Substitutions in a nanobody designed against XoxI

The target was XoxI from Nocardiaceae: MSVKMTINESKRYSVSAEQIWKLCGAPGEIENWLPAVEKSWMEGDVRYAELAGGAGQARERVTEHDDAGHYYVYDYLDGPLVLKSFSSRFAVVPTADGGSEILWTAEFAADDESEGTELAGAVTGMYQGGLENIADVLGSVQS

The starting nanobody, numbered sequentially rather than by an antibody scheme: EVQLVESGGGVVQPGGSLRLSCVASRIGYRLPNMAWYRQTPGNQRDWLATILKKDLTLYADSVKGRFTVSRDNAKNTVYLQMNSLRPEDTALYYCRDIKNGYWGQGTLVTVSS

Structure prediction before any mutation:
Amino acid sequence: MSVKMTINESKRYSVSAEQIWKLCGAPGEIENWLPAVEKSWMEGDVRYAELAGGAGQARERVTEHDDAGHYYVYDYLDGPLVLKSFSSRFAVVPTADGGSEILWTAEFAADDESEGTELAGAVTGMYQGGLENIADVLGSVQS
Amino acid sequence: EVQLVESGGGVVQPGGSLRLSCVASRIGYRLPNMAWYRQTPGNQRDWLATILKKDLTLYADSVKGRFTVSRDNAKNTVYLQMNSLRPEDTALYYCRDIKNGYWGQGTLVTVSS
Repeated sequence: MSVKMTINESKRYSVSAEQIWKLCGAPGEIENWLPAVEKSWMEGDVRYAELAGGAGQARERVTEHDDAGHYYVYDYLDGPLVLKSFSSRFAVVPTADGGSEILWTAEFAADDESEGTELAGAVTGMYQGGLENIADVLGSVQS
Repeated sequence: EVQLVESGGGVVQPGGSLRLSCVASRIGYRLPNMAWYRQTPGNQRDWLATILKKDLTLYADSVKGRFTVSRDNAKNTVYLQMNSLRPEDTALYYCRDIKNGYWGQGTLVTVSS
């Protein structure tokens, strides 16, 4: 019996949601800000991502992409991690102070809780690294 | 070892223009992800503009429409074109290699009334 794993990562930024979306809103350009990805591109609705350090290639199908709503949704097709029934949503929302917040959520199935926790940890680390690196791209490196 | 070197600073009247340049000292050192900052005495460095692979550009609201970041890959040089300069633009201007965290030494821009 499989278990359902969830990932909920977020980070706030002092720049507008529009500015974040200019950096992040093209799924095939994720190499610009996600350290885990060395090279990325689109073939149709499928994102290809060559992972850093020779870790392999992931393929993901973009199932929703809404530039006005500042979000896209994608499914994992295959790659170095064995992620079953994986779906993820990347969204940017404005905050009241004129800044923004990225909400990066995912869910997937695992064979058991131990494997699920390990896989979720890997995905969480990749997401956290990307969210932190966006601050460097947009000039927020120190408090 | 890589050094980033800014140049093109100077004294200019309000409303004037300057173009800053940023180069790496090592031949062949690529500058795919670069940012411009400025700093006034007693303050933290302020982010101004970023240029990424495929020339995606991003700007701080305070300079949008007046400053333009660009790159010449053949010369391995990143530029900051600054137009409609104001006295509050007076600062030390730095380029930064975002990926490796290197900073240049800075070039001084003075906008005197």

All structures and outcomes below were predicted by a model, and none was measured in an experiment.

1. The starting nanobody served as the first working design, and L52V/K53Y/L56Q changed three of its CDR2 residues. L52 had rested against target N32 and V137, K53 had formed a salt bridge with target E31, and L56 had covered target K22 and L23. The variant scored below the working design. The model could not place it reliably on the target. Losing the charge pair or some nonpolar contact may have hurt, but the three effects could not be separated.

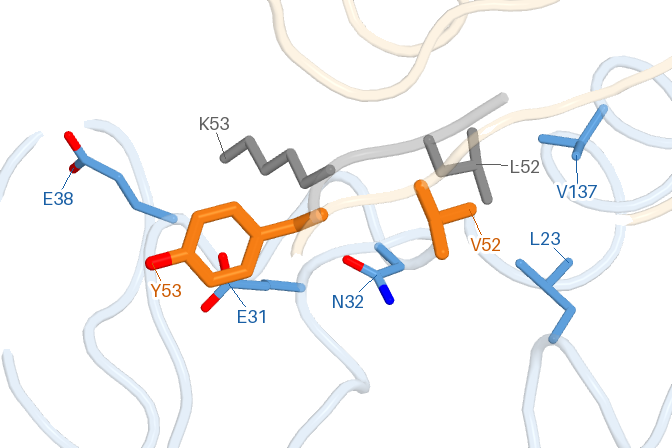
Binder K53Y and L52V, with old side chains in gray, new ones in orange, and target L23, E31, N32, E38 and V137 in blue. Each close-up shows one of several predicted models, with close polar atoms joined by dashes; only those that persist from model to model count as bonds in the text.

2. T57W replaced a CDR2 threonine whose backbone hydrogen-bonded to target K22. Binding was predicted to be weaker, and no dependable pose emerged. Tryptophan can make the same backbone bond in principle, so its bulk or different backbone preferences may have disturbed this stretch of the binder.

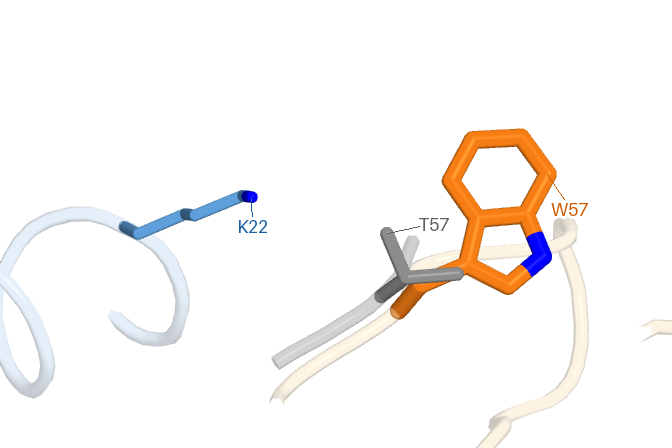
Binder T57W beside target K22.

3. In CDR3, R96I exchanged an arginine that only grazed target D136 for a branched hydrocarbon. By the model, this variant was less likely to bind. Its position on the target was uncertain, and so faint an original contact explained little, although a positive charge near the aspartate may have been useful.

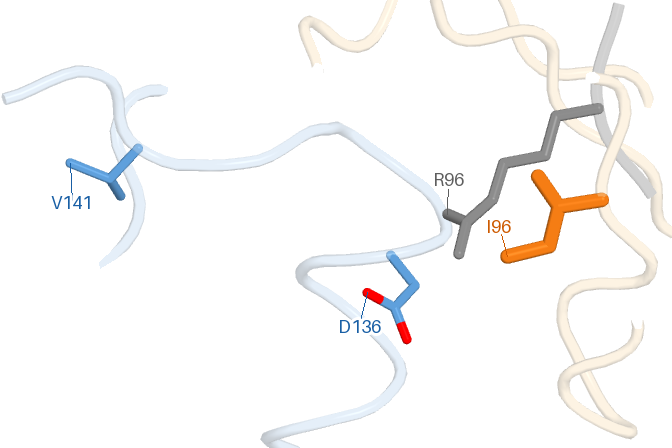
Binder R96I with target D136 and V141.

4. L58N/Y59T/R96H combined substitutions in CDR2 and CDR3. Binder L58 had nestled among target K22, L23 and L138, the backbone of Y59 had hydrogen-bonded to target Q19, and R96 had brushed target D136. The combination scored far below the working design and gave no trustworthy complex. Putting a polar amide against two target leucines was a plausible cause, though this variant alone could not assign the blame.

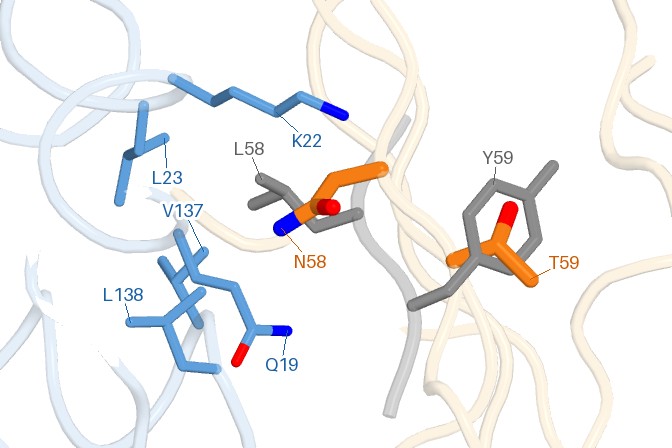
Binder L58N and Y59T with target Q19, K22, L23, V137 and L138.

5. L56S shortened the CDR2 leucine that lay across the target's helical residues K22 and L23. The model predicted weaker binding and did not settle on a pose. Serine was probably too short and polar to replace the leucine's contact with target L23 and the hydrocarbon stem of K22.

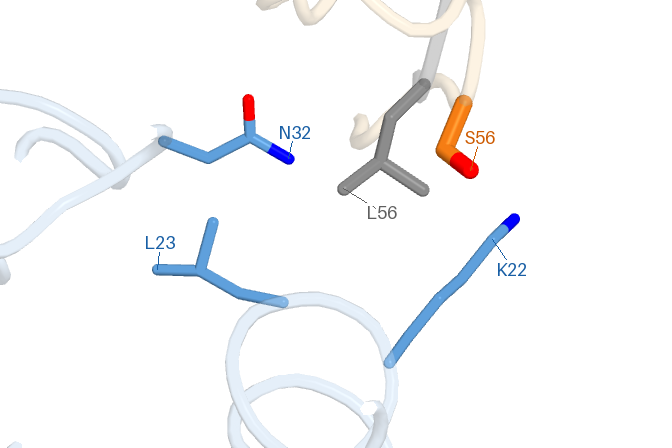
Binder L56S near target K22, L23 and N32.

6. L58N was next tested alone, changing only the binder leucine that touched target K22, L23 and L138. The variant was far less likely to bind, by the model, and had no reliable placement. This substitution was therefore sufficient for a large loss like that in variant 4. Asparagine is not much smaller than leucine, which suggested that polarity was the problem: burying an amide without hydrogen-bond partners is costly.

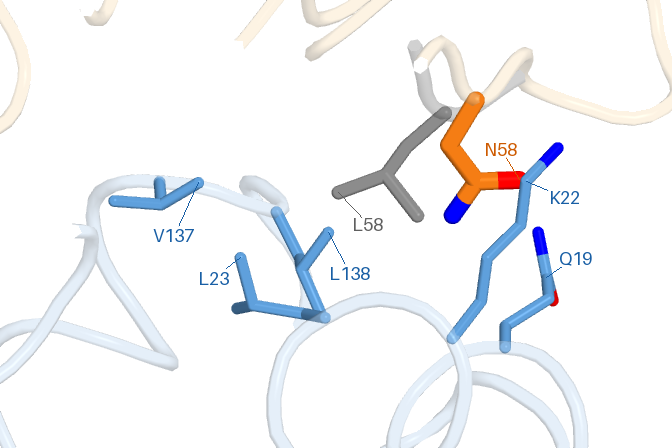
Binder L58N among target Q19, K22, L23, V137 and L138.

7. K54N/L58Y/I98H altered three contact points. Binder K54 had made a salt bridge with target E29, L58 had sat against target K22, L23 and L138, and I98 in CDR3 had leaned on target D136 and V137. Predicted binding was far weaker, with no credible pose to inspect. The variant removed a charge and replaced two aliphatic side chains with more polar rings, any of which could have contributed.

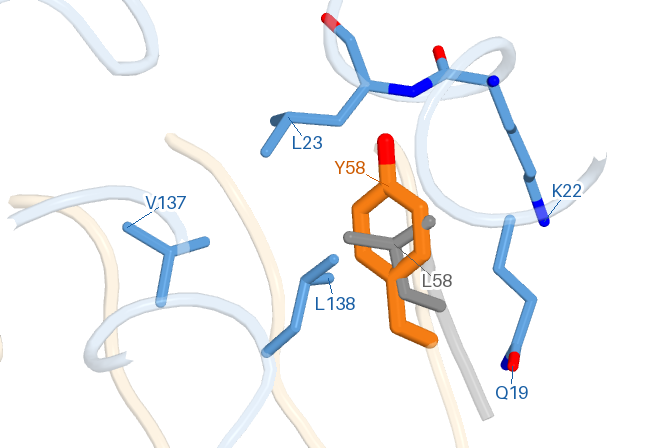
Binder L58Y with target Q19, K22, L23, V137 and L138.

8. L52A trimmed the CDR2 leucine that touched target N32 and V137 down to a methyl group. This variant scored above the working design and replaced it. A52 kept the contact with target N32 but no longer reached V137. Meanwhile binder N33 gained a hydrogen bond to the backbone of target N32, and binder K54 gained one to the backbone of target G28, along with a contact to E31. The smaller side chain may have let neighboring residues settle closer to the target.

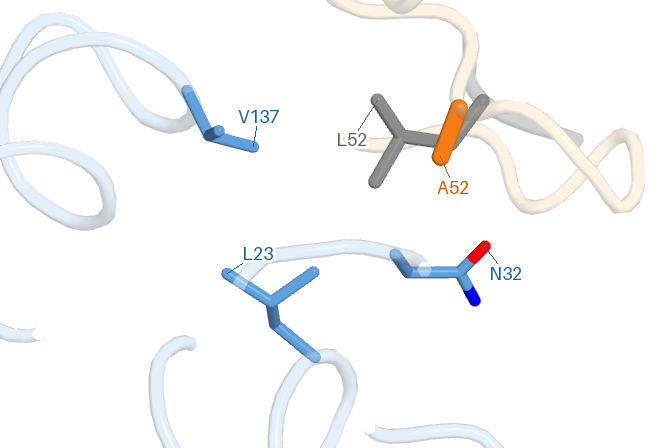
Binder L52A with target L23, N32 and V137.

9. With L52A carried forward, L56K put a long, positively charged side chain where leucine had met target K22 and L23. The model judged the variant far less likely to bind and could not position it with confidence. In this background, the lysine may have given up nonpolar contact and brought its charge near target K22 without finding a compensating partner.

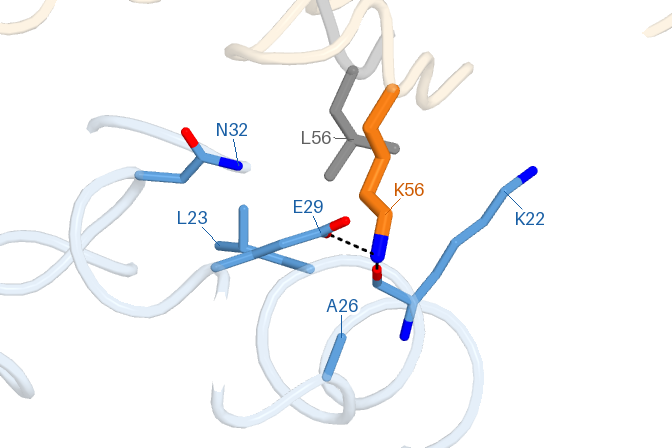
Binder L56K with target K22, L23, A26, E29 and N32.

10. I98P placed proline in CDR3, where isoleucine had rested on the target helix at D136 and V137. It scored far below the working design, and its binding geometry was unresolved. Proline restricts the backbone and lacks an amide hydrogen, so it may have reshaped the loop as well as reducing the nonpolar contact.

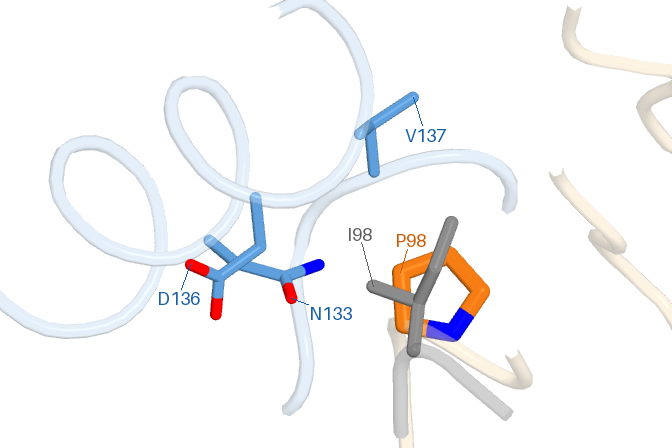
Binder I98P beside target N133, D136 and V137.

11. At the same contact with target D136 and V137, I98T kept a branched side chain but made it smaller and polar. The variant was predicted to bind more weakly. T98 still touched target D136 but lost V137. Binder K53 gained contacts with target E31 and N32, while binder K54 lost hydrogen bonds to target G28 and N32. Position 98 seemed to need a hydrocarbon side chain able to reach the target valine.

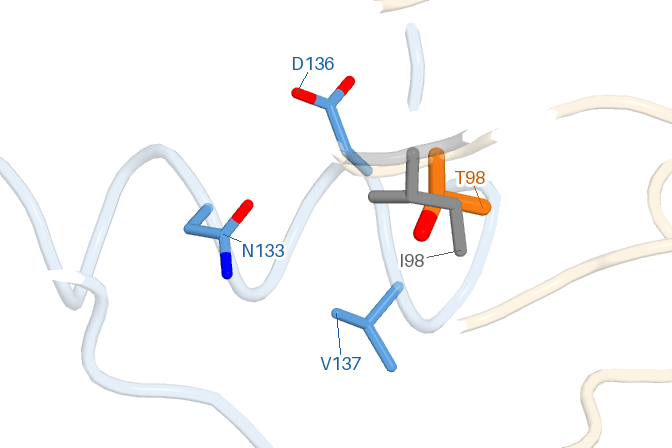
Binder I98T beside target N133, D136 and V137.

12. L58H introduced an imidazole ring in place of the binder leucine lodged against target K22, L23 and L138. Far weaker binding was predicted, and no convincing complex formed in the model. Like asparagine, histidine carries polar atoms, and these probably suited a patch built around two leucines poorly.

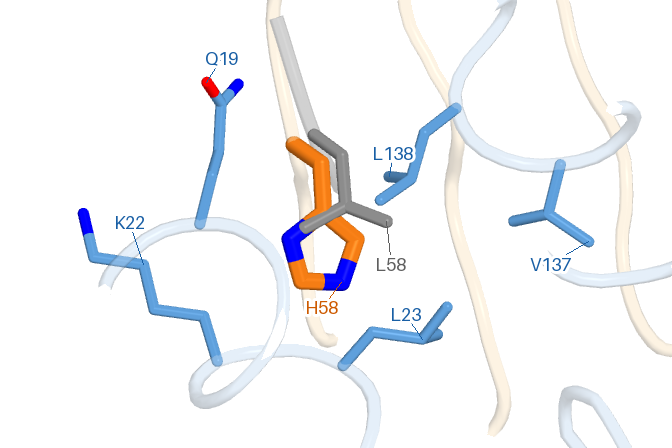
Binder L58H among target Q19, K22, L23, V137 and L138.

13. N33I changed the CDR1 asparagine that hydrogen-bonded to the backbone of target N32. The variant scored about level with the working design and was not carried forward. I33 lay against target N32 instead. Binder K53 picked up contacts with target E31 and N32, and binder K99 formed a salt bridge with target E38, while binder K54 lost contacts with target G28, E31 and N32. The gains and losses apparently cancelled.

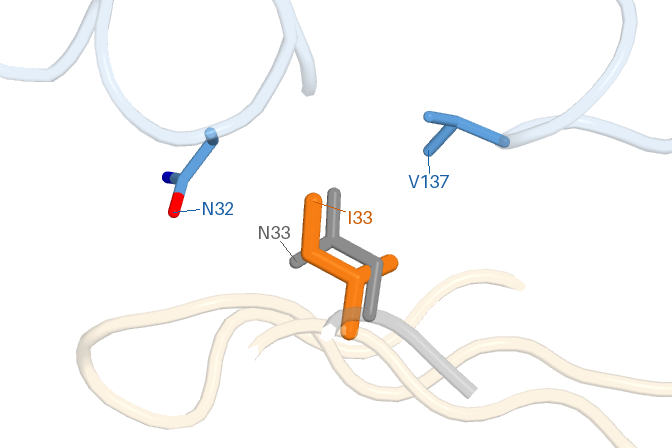
Binder N33I with target N32 and V137.

14. T50F put an aromatic ring in CDR2, where threonine had touched target V137 and hydrogen-bonded to its backbone. The variant was predicted to bind more tightly, so T50F/L52A became the working design. F50 reached both target L23 and V137. In the binder framework, Y37 now bonded to the backbone of target V137, and Q44 met target S140 and Q142. Binder K53 and K54 lost hydrogen bonds to target E38, G28 and N32. Spanning nonpolar residues from two target helices likely outweighed those losses.

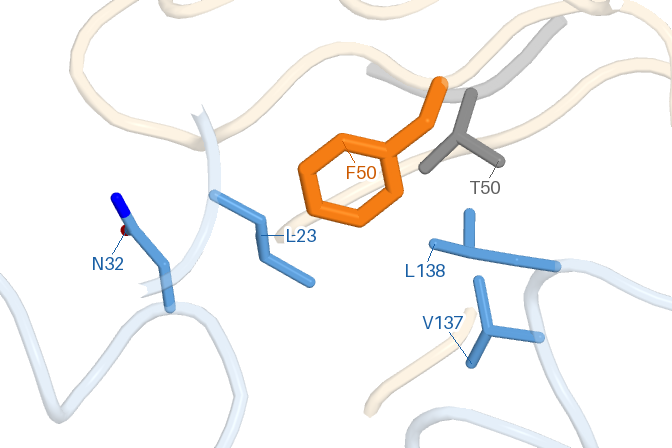
Binder T50F with target L23, N32, V137 and L138.

15. L58V kept the binder's contact residue for target K22, L23 and L138 nonpolar but removed a carbon. By the model, it was less likely to bind than the working design. V58 touched target Q19, K22 and L23 but fell short of L138. Binder D61 gained a hydrogen bond to target Q19, whereas binder K54 lost its salt bridge to target E29 and binder T57 its backbone bond to target K22. Valine seemed chemically acceptable but a poorer fit with these neighbors.

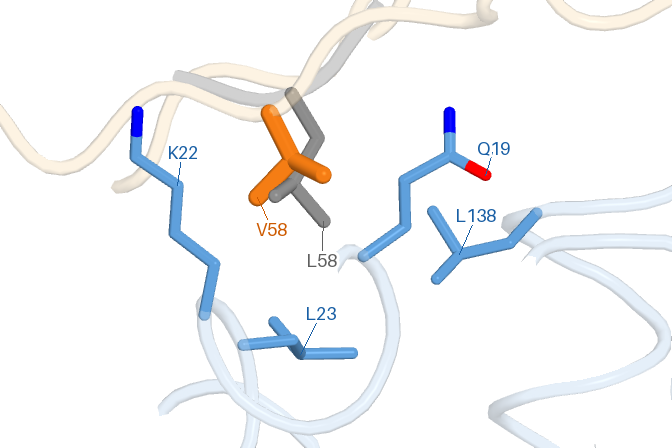
Binder L58V with target Q19, K22, L23 and L138.

16. D55G/L56K/L58V changed three CDR2 residues together. D55 had made no persistent target contact, L56 had lain on target K22 and L23, and L58 had touched those two and L138. The variant scored above the working design, and all three substitutions were kept. G55 still had no lasting contact, K56 hydrogen-bonded to the backbone of target K22 and paired with target E29, and V58 met target Q19, K22 and L23. Binder R45 gained contact with target V141, while binder W47 lost its contacts with target G139 and binder K53 its salt bridge to target E31. L56K and L58V had each lost ground alone, so glycine's flexibility or the removal of a negative charge may have helped the lysine find its partners. However, D55G was never isolated, and the lone L56K test preceded T50F, so no single substitution could take the credit.

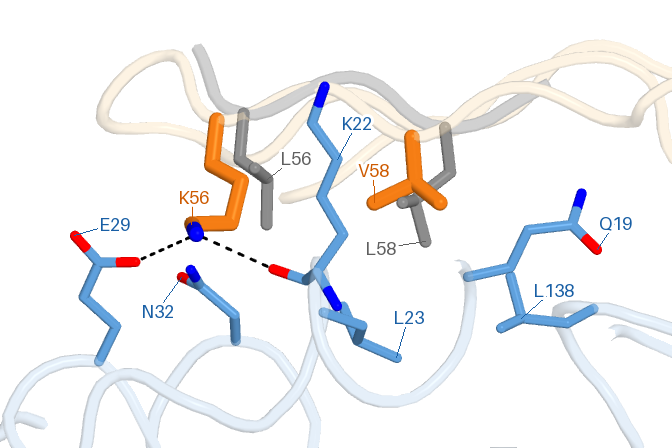
Binder L58V and L56K with target Q19, K22, L23, E29, N32 and L138.

17. F50Y/A52L/I98V added a hydroxyl to the ring touching target L23, restored leucine beside target N32, and shortened the side chain on target V137. The variant was predicted to bind far more weakly. Y50 contacted target L23, V137 and L138, L52 and V98 kept their predecessors' partners, and binder K56 settled against target K22. However, binder R45 lost target V141, and the salt bridges from binder K54 to target E31 and binder R96 to target D136 disappeared. Extra bulk in CDR2 may have shifted the binder, though the individual effects were not separable.

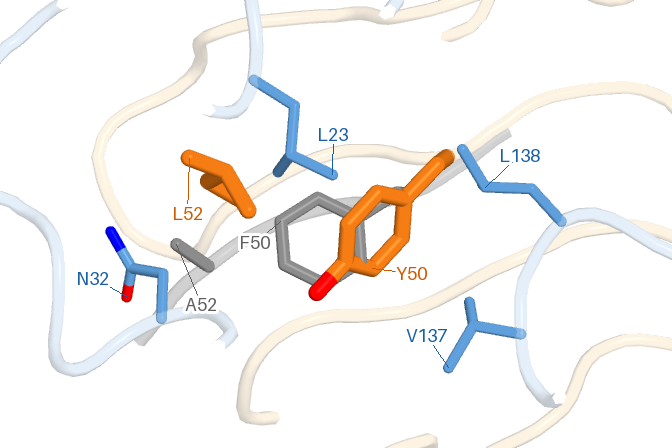
Binder F50Y and A52L with target L23, N32, V137 and L138.

18. F50Y alone added just the hydroxyl to the binder ring resting on target L23. It scored below the working design, though by less than the preceding triple. Y50 kept that contact and gained a hydrogen bond to the backbone of target N32, so the contacts did not explain the drop. Stripping water from the hydroxyl may have cost more than the bond returned.

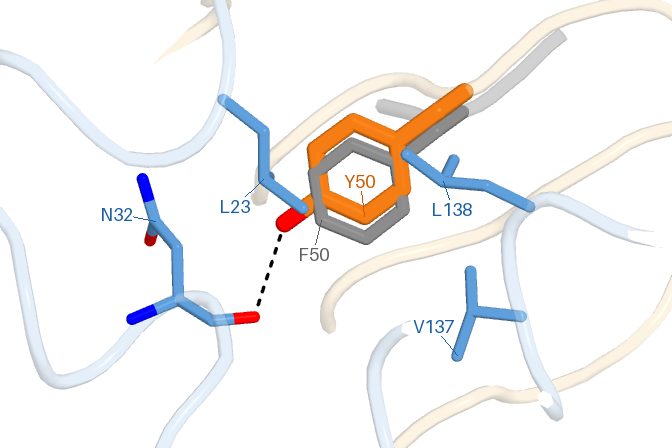
Binder F50Y with target L23, N32, V137 and L138.

The best design overall was variant 16, which carried T50F/L52A/D55G/L56K/L58V and scored far above the starting nanobody, with a confidently predicted interface. Its sequence was: EVQLVESGGGVVQPGGSLRLSCVASRIGYRLPNMAWYRQTPGNQRDWLAFIAKKGKTVYADSVKGRFTVSRDNAKNTVYLQMNSLRPEDTALYYCRDIKNGYWGQGTLVTVSS

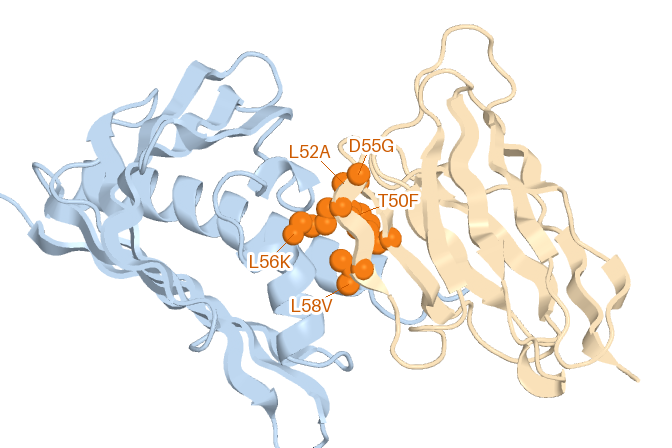
The whole final complex, with the target in pale blue, the binder in pale orange, and side chains that differ from the start as orange spheres.

Against XoxI, the predictions favored nonpolar cover for the helical surface around target L23, V137 and L138. In the binder, that meant phenylalanine at 50, an aliphatic residue at 58 and isoleucine at 98, supported by framework W47, with a small alanine at 52 beside target N32. Leucine was preferred at binder position 58 in single substitutions, and valine came out ahead only together with G55 and K56.

Around that patch, the favored design matched target acids with positive side chains: binder K54 with target E31, K56 with E29, R96 with D136, and K99 with E38. Binder framework residues Y37, Q39, Q44, R45, D46 and W103 held the target's tail from S140 to S143, although none of them was varied.

The predictions disfavored asparagine or histidine at binder position 58, serine at 56 or lysine introduced there alone, tryptophan at 57, isoleucine at 96, proline or threonine at 98, and tyrosine at 50. They also supported judging neighboring CDR2 residues as a group, since two substitutions that scored poorly alone both belonged to the highest-scoring design.